A protein surface that mixes hydrophobic and charged side chains poses a double problem for an antibody. Leucine and proline are best covered by nonpolar groups, yet the arginines and glutamates beside them give up their water only at a cost, which a well-placed polar partner must repay. The site considered here, a stretch of helices and loops on a bacterial VapC family toxin of a type II toxin-antitoxin system, is such a surface. All structures and binding effects described here are computed, not measured, and may be mistaken.

The target sequence is: MKPVVVVDASVAIKWFVSESPDDGDTEEALDLLRAYRDDRLEFYQPPIWRAEVLAVLSRIVPDKVEQHTWKLLAFDYNEASGSALYLRAVQLSIQLGHHLFDTIYHASALSHPSATLITADEKFRIKAESLGRVLSLKRWREIYS

The starting antibody Fv, numbered sequentially along each chain, is: VH: QVQLQESGAELVRPGASVKLSCKASGYTFTLFWMNWVKQRPGQGLEWIGNIDPLGGDTNYNQKFKDKATLTVDKSSNTAYIQLSSPTSEDSAVYYCTRDNGYLDYWGQGTTLTVSA VL: DIQLTQSPALMSASPGEKVTMTCSASSSVVAVYWYQQKPRSSPKPWIYLTKDLASGVPARFSGSGSGTSYSLTISSMEAEDAATYYCQQQFSLPFTFGGGTKLELK

Backbone model:
């Protein structure tokens, strides 16, 4: 059985800037990437995921972003899509008082019958906790062992 | 306050199609998948299937694929299960239950009796 | 389909006894969920994500396990704990329940 996860930019950027010792949860993020590469889980992502990750990397590591772009383009994953995705993302944005570019990841998980959002954004996780299908990057290895 | 109110007990003859309802209140109906679960007297729980109320997507347990049809009415916050061609094996309690990553709220159950 | 096998199907415990019941999966799952059901009542969420207690569940309950082997433990049996407990998974379609463990007060 292969579980399905949604990862947001807060998790994915840790795959590319692991040289920074300041980044919390880097080992957890790298283990998640290994699990994907070992075919132990699948990614399910909203359409904007690559663009958001690359926007962040362009600002923080502009000298490396081209090579990171090729690595990110090599990811094979199923894409969340359709009007239901956006309508749910809007409902979450209004209900949680949080911007759509983050709630679309949670909406991707909620639009899937069994997916869970893995996030390093603790402020968003706390807001979204009662709606379920969201898990802290800190806890993912404990749960997905 | 989350509440799932199911329709009342049903007594039907074999072959007479029946539709059970589950009215949701106290939360945003379209945010969560709705699941249906069967329990025969003195027996365990069986998952029938689920439905995403926002888009109407469904997943069925293969055992119930030709027996059960799940629908929703978004305007009334109501989920339905229709059972085709009932037999005595369909006599059971039918639960609706909300999915927030686990089955967190359950209806009170609807008892269906299929008479001979 | 992932089959969940609960053991034992029926057990008894006196007040104060430690109770342990198991849930075995036919293939690896991420986590299991536990539901308590009393006669003529709907199931209630009891433990989610293997070990997190649902709201209102007494601290004497705990859950553990990983992969294919999971358990629910009551550190000290109380009369109100007599019920049937079901494990469940919802990481792979179809979602599946175990057959239940009926816990009786001795």
């Amino acid at each position: 059985m292969k579980p399905v996860v949604v990862v947001d930019a807060s998790v994915a950027i840790k795959w590319f800037v692991s040289e920074s010792p300041d980044d919390g949860d880097t080992e957890e993020a790298l283990d998640l990437l290994r699990a994907y590469r070992d075919d132990r889980l699948e990614f399910y992502q909203p359409p904007i995921w690559r663009a958001e990750v690359l926007a962040v990397l362009s600002r923080i590591v502009p000298d490396k972003v081209e090579q990171h772009t090729w690595k990110l383009l090599a990811f094979d994953y199923n894409e969340a899509s359709g009007s239901a995705l956006y309508l749910r993302a809007v409902q979450l944005s209004i209900q949680l008082g949080h911007h759509l570019f983050d709630t679309i990841y949670h909406a991707s998980a909620l639009s899937h019958p069994s997916a869970t959002l893995i996030t390093a954004d603790e402020k968003f996780r706390i807001k979204a906790e009662s709606l379920g299908r969201v898990l802290s990057l800190k806890r993912w290895r404990e749960i997905y062992s | 306050q989350v509440q799932l109110q199911e329709s009342g007990a049903e007594l039907v003859r074999p072959g007479a199609s029946v539709k059970l309802s589950c009215k949701a209140s106290g939360y945003t109906f379209t945010l969560f998948w709705m699941n249906w679960v069967k329990q025969r007297p003195g027996q365990g729980l069986e998952w029938i299937g689920n439905i995403d109320p926002l888009g109407g997507d469904t997943n069925y347990n293969q055992k119930f694929k030709d027996k059960a049809t799940l629908t929703v009415d978004k305007s009334s916050n109501t989920a339905y299960i229709q059972l085709s061609s009932p037999t005595s094996e369909d006599s059971a309690v039918y639960y609706c239950t909300r999915d927030n990553g686990y089955l967190d709220y359950w209806g009170q159950g609807t008892t269906l009796t299929v008479s001979a | 389909d992932i089959q969940l096998t609960q053991s034992p199907a029926l057990m008894s415990a006196s007040p104060g006894e430690k109770v342990t019941m198991t849930c075995s999966a036919s293939s690896s799952v991420v986590a299991v969920y536990w539901y308590q059901q009393k006669p003529r009542s709907s199931p209630k969420p009891w433990i989610y994500l293997t070990k997190d207690l649902a709201s209102g569940v007494p601290a004497r309950f705990s859950g553990s396990g990983s992969g294919t082997s999971y358990s629910l433990t009551i550190s000290s049996m109380e009369a109100e704990d007599a019920a049937t407990y079901y494990c469940q998974q919802q990481f792979s379609l179809p979602f599946t329940f175990g057959g239940g463990t009926k816990l009786e007060l001795k």

In the starting model, the heavy-chain loops meet the target helix bearing R88, Q91 and Q95 and reach across to L110, P113, L131 and R133. The light chain covers the target's two ends, around M1 and P3 and from R139 to Y144. Each mutant is built on the current lead, initially this design, and is compared with it.

The first mutant changes F to S at light-chain position 91, in CDR-L3, where the phenylalanine only grazes the target's S114 and Y144. The substitution is predicted to weaken binding and is set aside. Serine stays faintly in touch with S114 but no longer reaches Y144. So small a change in contacts explains little, although the ring may also help to shape its loop.

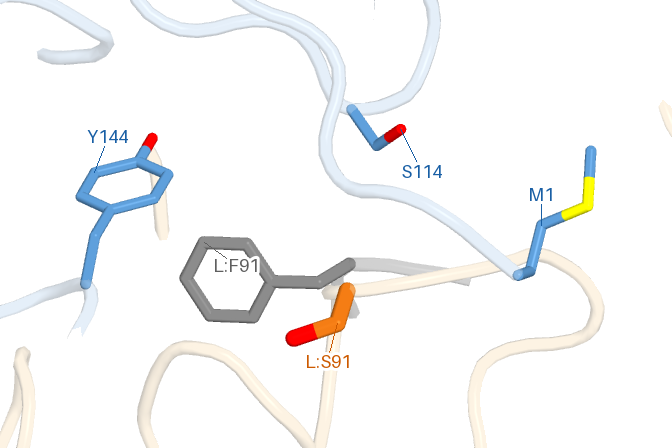
F to S at light-chain position 91 beside target M1, S114 and Y144, with the old side chain in gray, the new one in orange and the target's residues in blue. These views use one predicted model apiece and draw its polar contacts as dashes; the discussion ignores those that don't recur across predictions.

In CDR-L2, the next substitution is D to S at light-chain position 52, whose aspartate forms a salt bridge with the target's R139. This mutant comes out behind in the prediction. Serine finds no lasting partner, and the neighbouring salt bridge between light-chain K51 and target E142 also disappears. The two charge pairs probably support each other, so that removing one carboxylate unsettles both. The aspartate is retained.

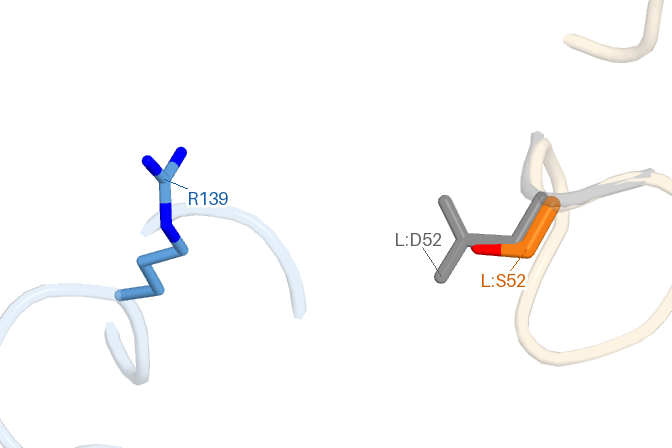
D to S at light-chain position 52, shown with target R139.

Heavy-chain L31, in CDR-H1, rests against the target's R88 and L92, and here the substitution is L to A at position 31. By the model, the mutant is far less likely to bind, and it is discarded. No reliable bound arrangement emerges, so there are no new contacts to inspect. Losing nonpolar cover over the helix may matter in this particular design, but that need not mean the position always requires a large side chain.

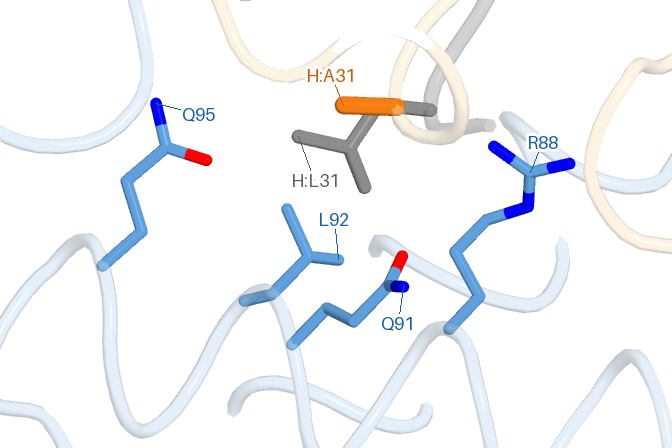
L to A at heavy-chain position 31, shown with target R88, Q91, L92 and Q95.

Two substitutions are then made together: D to E at heavy-chain position 52, which pairs with the target's R88, and V to Y at light-chain position 30, which lies against the target's P3, I143 and Y144. The result is a much poorer predicted binder, and neither change is kept. Glutamate preserves the salt bridge, while tyrosine contacts P3 and Y144 but loses I143. The ring may be too bulky for this spot, or the longer acid may hold R88 in a less favourable geometry; the pair does not separate these possibilities.

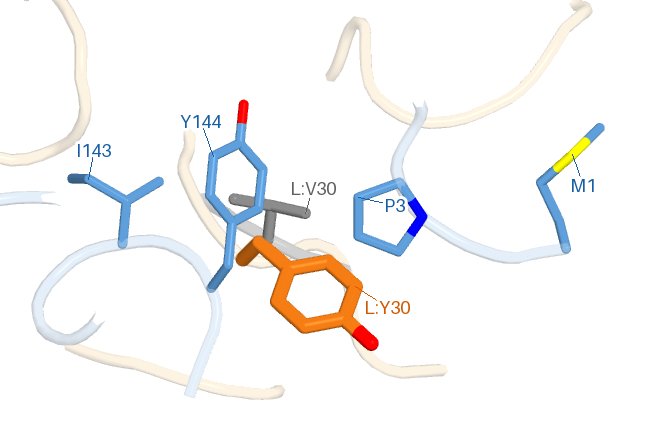
V to Y at light-chain position 30, shown with target M1, P3, I143 and Y144.

Another mutant carries L to E at heavy-chain position 54, in CDR-H2, where the leucine covers the target's A84, L87 and R88. This is predicted to be severely damaging, and leucine stays. The model cannot place the mutant on the target with any assurance. An acid near R88 might seem attractive, but heavy-chain D52 already pairs with that arginine, and a charge pressed against A84 and L87 would probably lose its hydration with little in return.

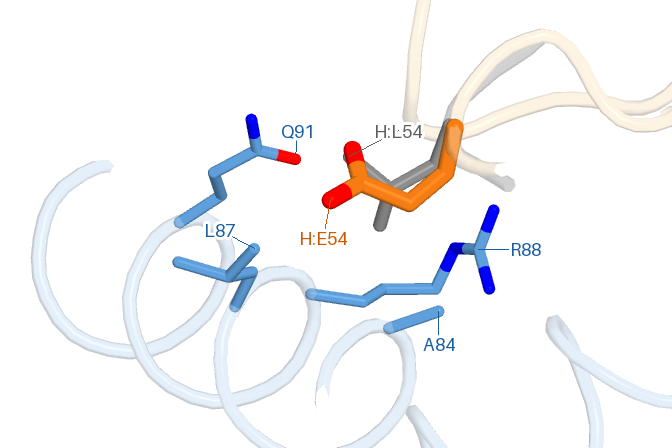
L to E at heavy-chain position 54, laid onto the earlier design's pose, with target A84, L87, R88 and Q91.

One residue along, G to S at heavy-chain position 55 replaces a glycine that has no consistent contact with the target. The mutant comes out ahead in the prediction and becomes the current lead. Serine brushes the target's A84, a touch too light to be a full explanation. Because serine allows the backbone less freedom than glycine does, it may also steady the loop that presents heavy-chain D52 and L54.

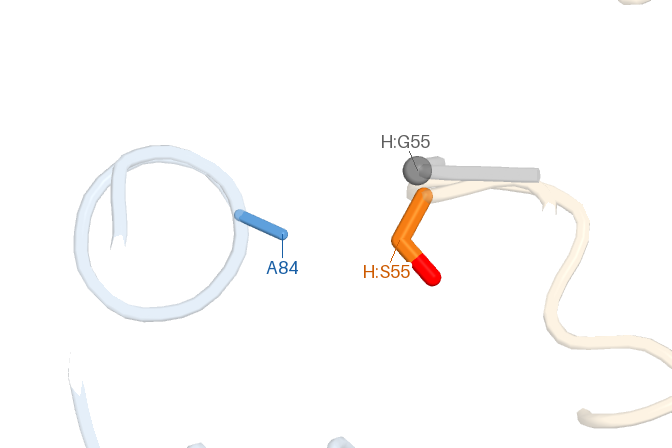
G to S at heavy-chain position 55, shown with target A84.

With that serine in place, the next substitution is F to L at heavy-chain position 32, where the ring lies against the target's L131. It is predicted to strengthen binding and is carried forward. The new leucine makes only light contact with the target's R88, L110 and L131, but its neighbour, heavy-chain L31, now also reaches L131. A plausible reading is that the smaller side chain lets CDR-H1 settle more closely around the target's leucines.

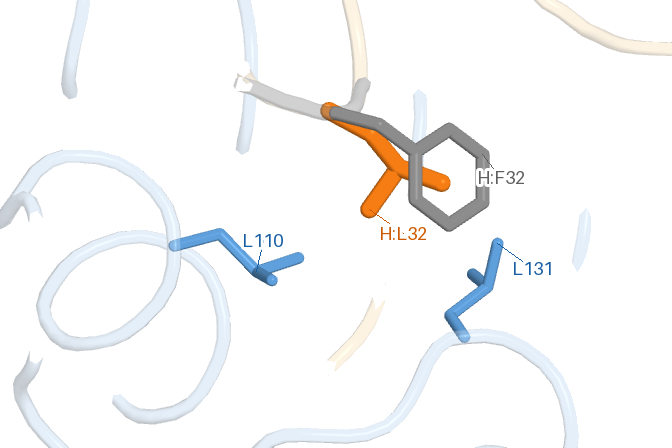
F to L at heavy-chain position 32, shown with target L110 and L131.

In this lead, heavy-chain L31 makes a backbone hydrogen bond to the target's R88, and its side chain meets Q91, L92 and L131. The change from L to I at position 31 is predicted to be tolerated, without advantage, so the lead stands. Isoleucine keeps the hydrogen bond and the contacts with Q91 and L131 while letting go of L92. That contact therefore appears dispensable in this setting.

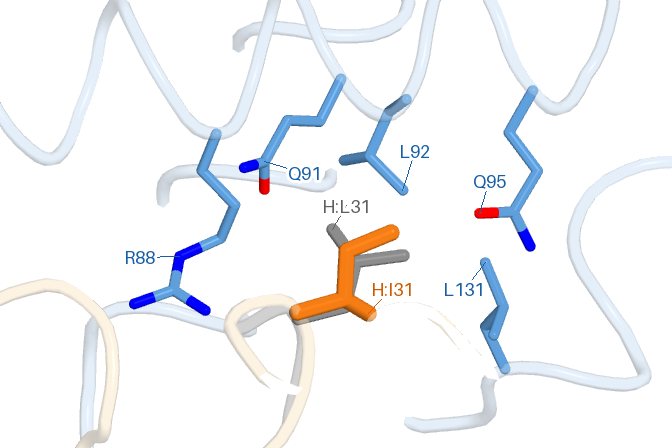
L to I at heavy-chain position 31, shown with target R88, Q91, L92, Q95 and L131.

The following mutant alters both CDR3 loops. N to G at heavy-chain position 100 removes a hydrogen bond to the backbone of the target's S130, and S to F at light-chain position 92 replaces a residue that just skims the target's M1. Together they give a better predicted binder, which takes over as the current lead. Glycine lies lightly against L131 and G132, while phenylalanine spreads over M1, K2 and P3. Elsewhere, heavy-chain L32 closes on L131, heavy-chain D99 recovers the salt bridge to R133 seen in the starting model, and light-chain F91 gains a backbone hydrogen bond to S114. The ring may supply useful nonpolar cover and the glycine may make room for closer approach, but neither can be credited alone.

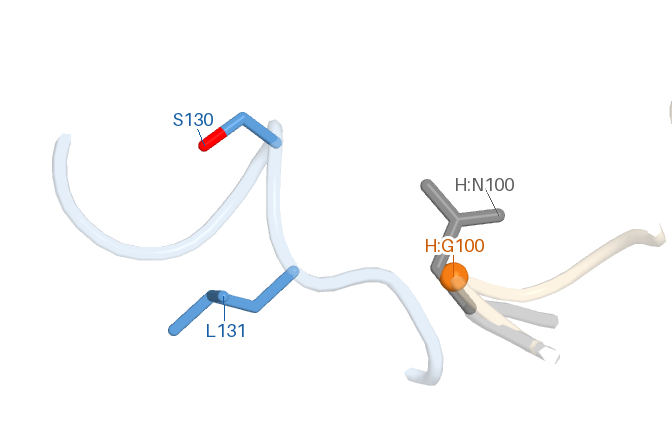
N to G at heavy-chain position 100, shown with target S130 and L131.

Heavy-chain L54, still covering the target's A84, L87 and R88, is next changed from L to R. The mutant falls far behind in the prediction and is dropped. As with glutamate, no dependable complex is obtained. Arginine would bring a long, positive side chain up against R88, and the results for both charges suggest that this partly nonpolar patch is a poor place to bury either.

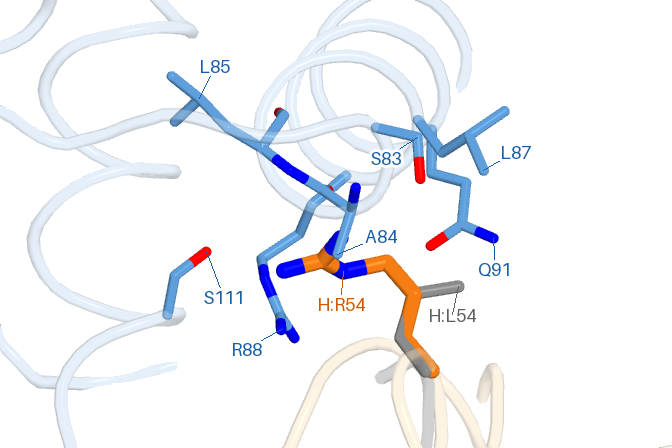
L to R at heavy-chain position 54, laid onto the earlier design's pose, with target residues including A84, L87, R88 and Q91.

F to Y at light-chain position 95 adds a hydroxyl to a CDR-L3 ring that sits at the fringe of the target's P113 and S114. By the model, this mutant is about as likely to bind as the lead, and it is not adopted. Tyrosine forms hydrogen bonds to the backbone of P113 and to R133, while heavy-chain W33 loses its contact with the target's H112. The new bonds may merely offset that loss and the cost of taking polar groups out of water.

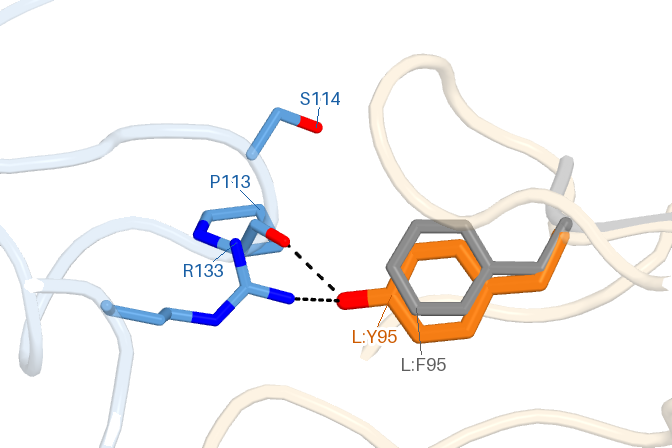
F to Y at light-chain position 95, shown with target P113, S114 and R133.

A further mutant places L to Q at heavy-chain position 54, again replacing the leucine over the target's A84, L87 and R88. It comes out level in the prediction, and the lead keeps its leucine. Glutamine remains against A84 and R88, gives up L87 and forms a hydrogen bond to Q91. Since glutamine is nearly the shape of glutamate, charge is a likelier cause of the earlier setbacks than polarity, although glutamate was tested in an earlier design.

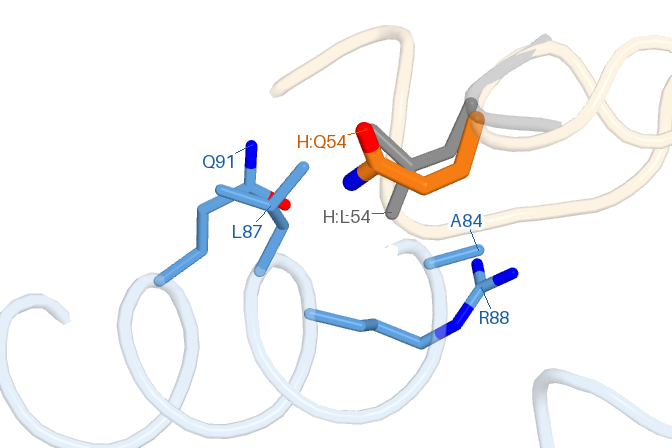
L to Q at heavy-chain position 54, shown with target A84, L87, R88 and Q91.

In CDR-H3, D to Q at heavy-chain position 99 neutralises the residue that forms a salt bridge with the target's R133. The substitution is predicted neither to strengthen nor to weaken binding appreciably, and it is not carried forward. Glutamine instead makes a hydrogen bond to the backbone of P113, and heavy-chain L32 loses its close contact with L131. This salt bridge seems replaceable when another polar interaction is within reach.

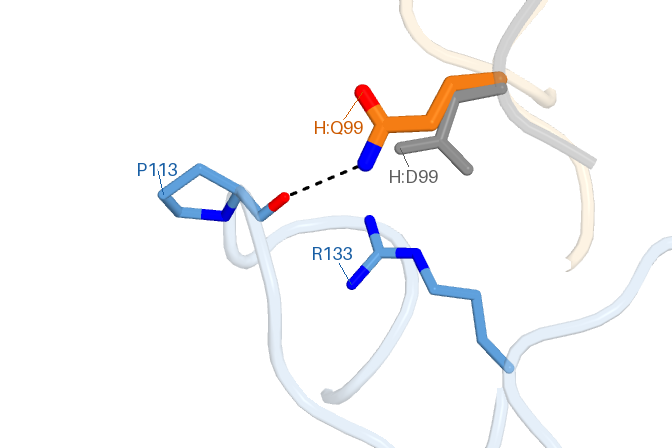
D to Q at heavy-chain position 99, shown with target P113 and R133.

The next mutant combines L to G at heavy-chain position 31 with G to D at heavy-chain position 100. The leucine contacts the target's R88, Q91, L92 and L131, and the glycine lies just within reach of L131 and G132. The combination is predicted to weaken binding greatly and is rejected. The model settles on no trustworthy complex. Lost nonpolar contact, added loop flexibility or a carboxylate crowded against L131 could each contribute, and this mutant alone cannot distinguish them.

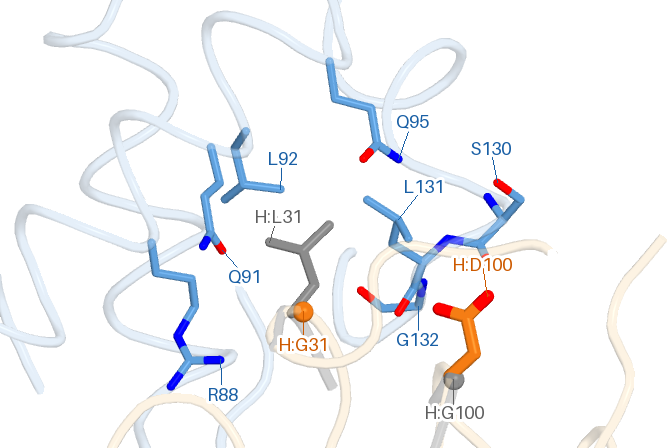
L to G at heavy-chain position 31 and G to D at heavy-chain position 100, laid onto the earlier design's pose, with target R88, Q91, L92, Q95, S130, L131 and G132.

L to G at heavy-chain position 31, removing the same side chain from the target's Q91, L92 and L131, is also paired with V to P at light-chain position 30, where valine meets the target's P3, I143 and Y144. This pair is predicted to be tolerated, with no clear gain, and the lead is unchanged. Glycine keeps only the backbone hydrogen bond to R88, while proline preserves the valine's contacts. Light-chain F91 gains contact with Y144, heavy-chain T28 loses its hydrogen bond to Q95, and light-chain D52 comes close to the like-charged E142. The leucine can thus be spared in this context, which casts suspicion on the aspartate in the previous mutant, unless proline is compensating here. The contacts do not explain why alanine at heavy-chain position 31 fares so badly in the starting design.

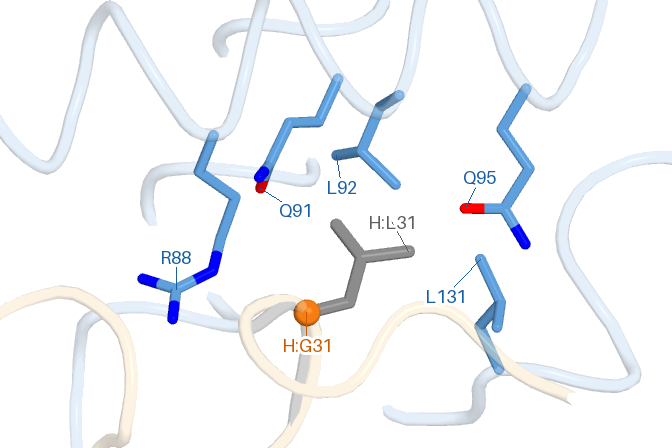
L to G at heavy-chain position 31, shown with target R88, Q91, L92, Q95 and L131.

The best design overall carries G to S at heavy-chain position 55, F to L at heavy-chain position 32, N to G at heavy-chain position 100 and S to F at light-chain position 92. It is a far better predicted binder than the starting antibody, and its interface is modelled with confidence.

Its sequence is: VH: QVQLQESGAELVRPGASVKLSCKASGYTFTLLWMNWVKQRPGQGLEWIGNIDPLSGDTNYNQKFKDKATLTVDKSSNTAYIQLSSPTSEDSAVYYCTRDGGYLDYWGQGTTLTVSA VL: DIQLTQSPALMSASPGEKVTMTCSASSSVVAVYWYQQKPRSSPKPWIYLTKDLASGVPARFSGSGSGTSYSLTISSMEAEDAATYYCQQQFFLPFTFGGGTKLELK

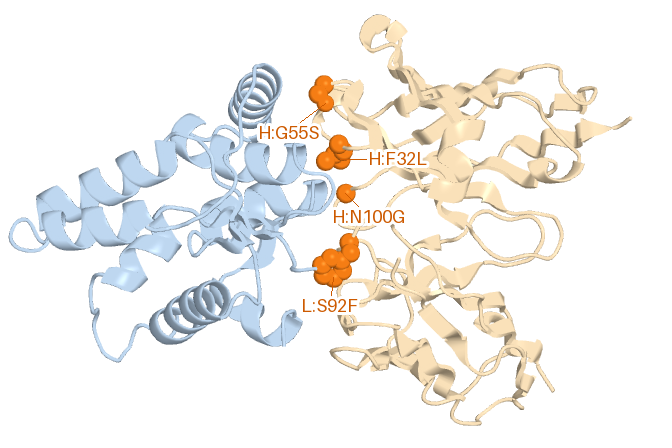
The whole final complex, with the target in pale blue, the binder in pale orange and the side chains that differ from the start as orange spheres.

The predictions favour a binder that covers this target's nonpolar patches closely and places its charges opposite complementary ones. On the heavy chain, T28, T30, the backbone of residue 31 and D52 supply polar partners for the target's Q95, Q91 and R88, while W33 engages L110, H112 and P113. Position 54 needs an uncharged side chain, leucine or glutamine, over A84 and R88, and serine is preferred to glycine at 55. Near the target's L131, leucine is preferred to phenylalanine at 32. Leucine or isoleucine suits position 31, where smaller residues give results that depend on context, and position 99 accepts aspartate or glutamine.

On the light chain, the predictions favour keeping K51 and D52 opposite the target's E142 and R139, an aromatic ring at 91, and a compact nonpolar residue at 30 against P3, I143 and Y144. Phenylalanine at 92, over the target's N-terminus, is favoured in combination with glycine at heavy-chain position 100. The clearest things to avoid are a charge of either sign at heavy-chain position 54 and serine at light-chain position 52 or 91. Tyrosine at light-chain position 30, glutamate at heavy-chain position 52 and aspartate at heavy-chain position 100 also warrant caution, although each is seen only alongside another substitution.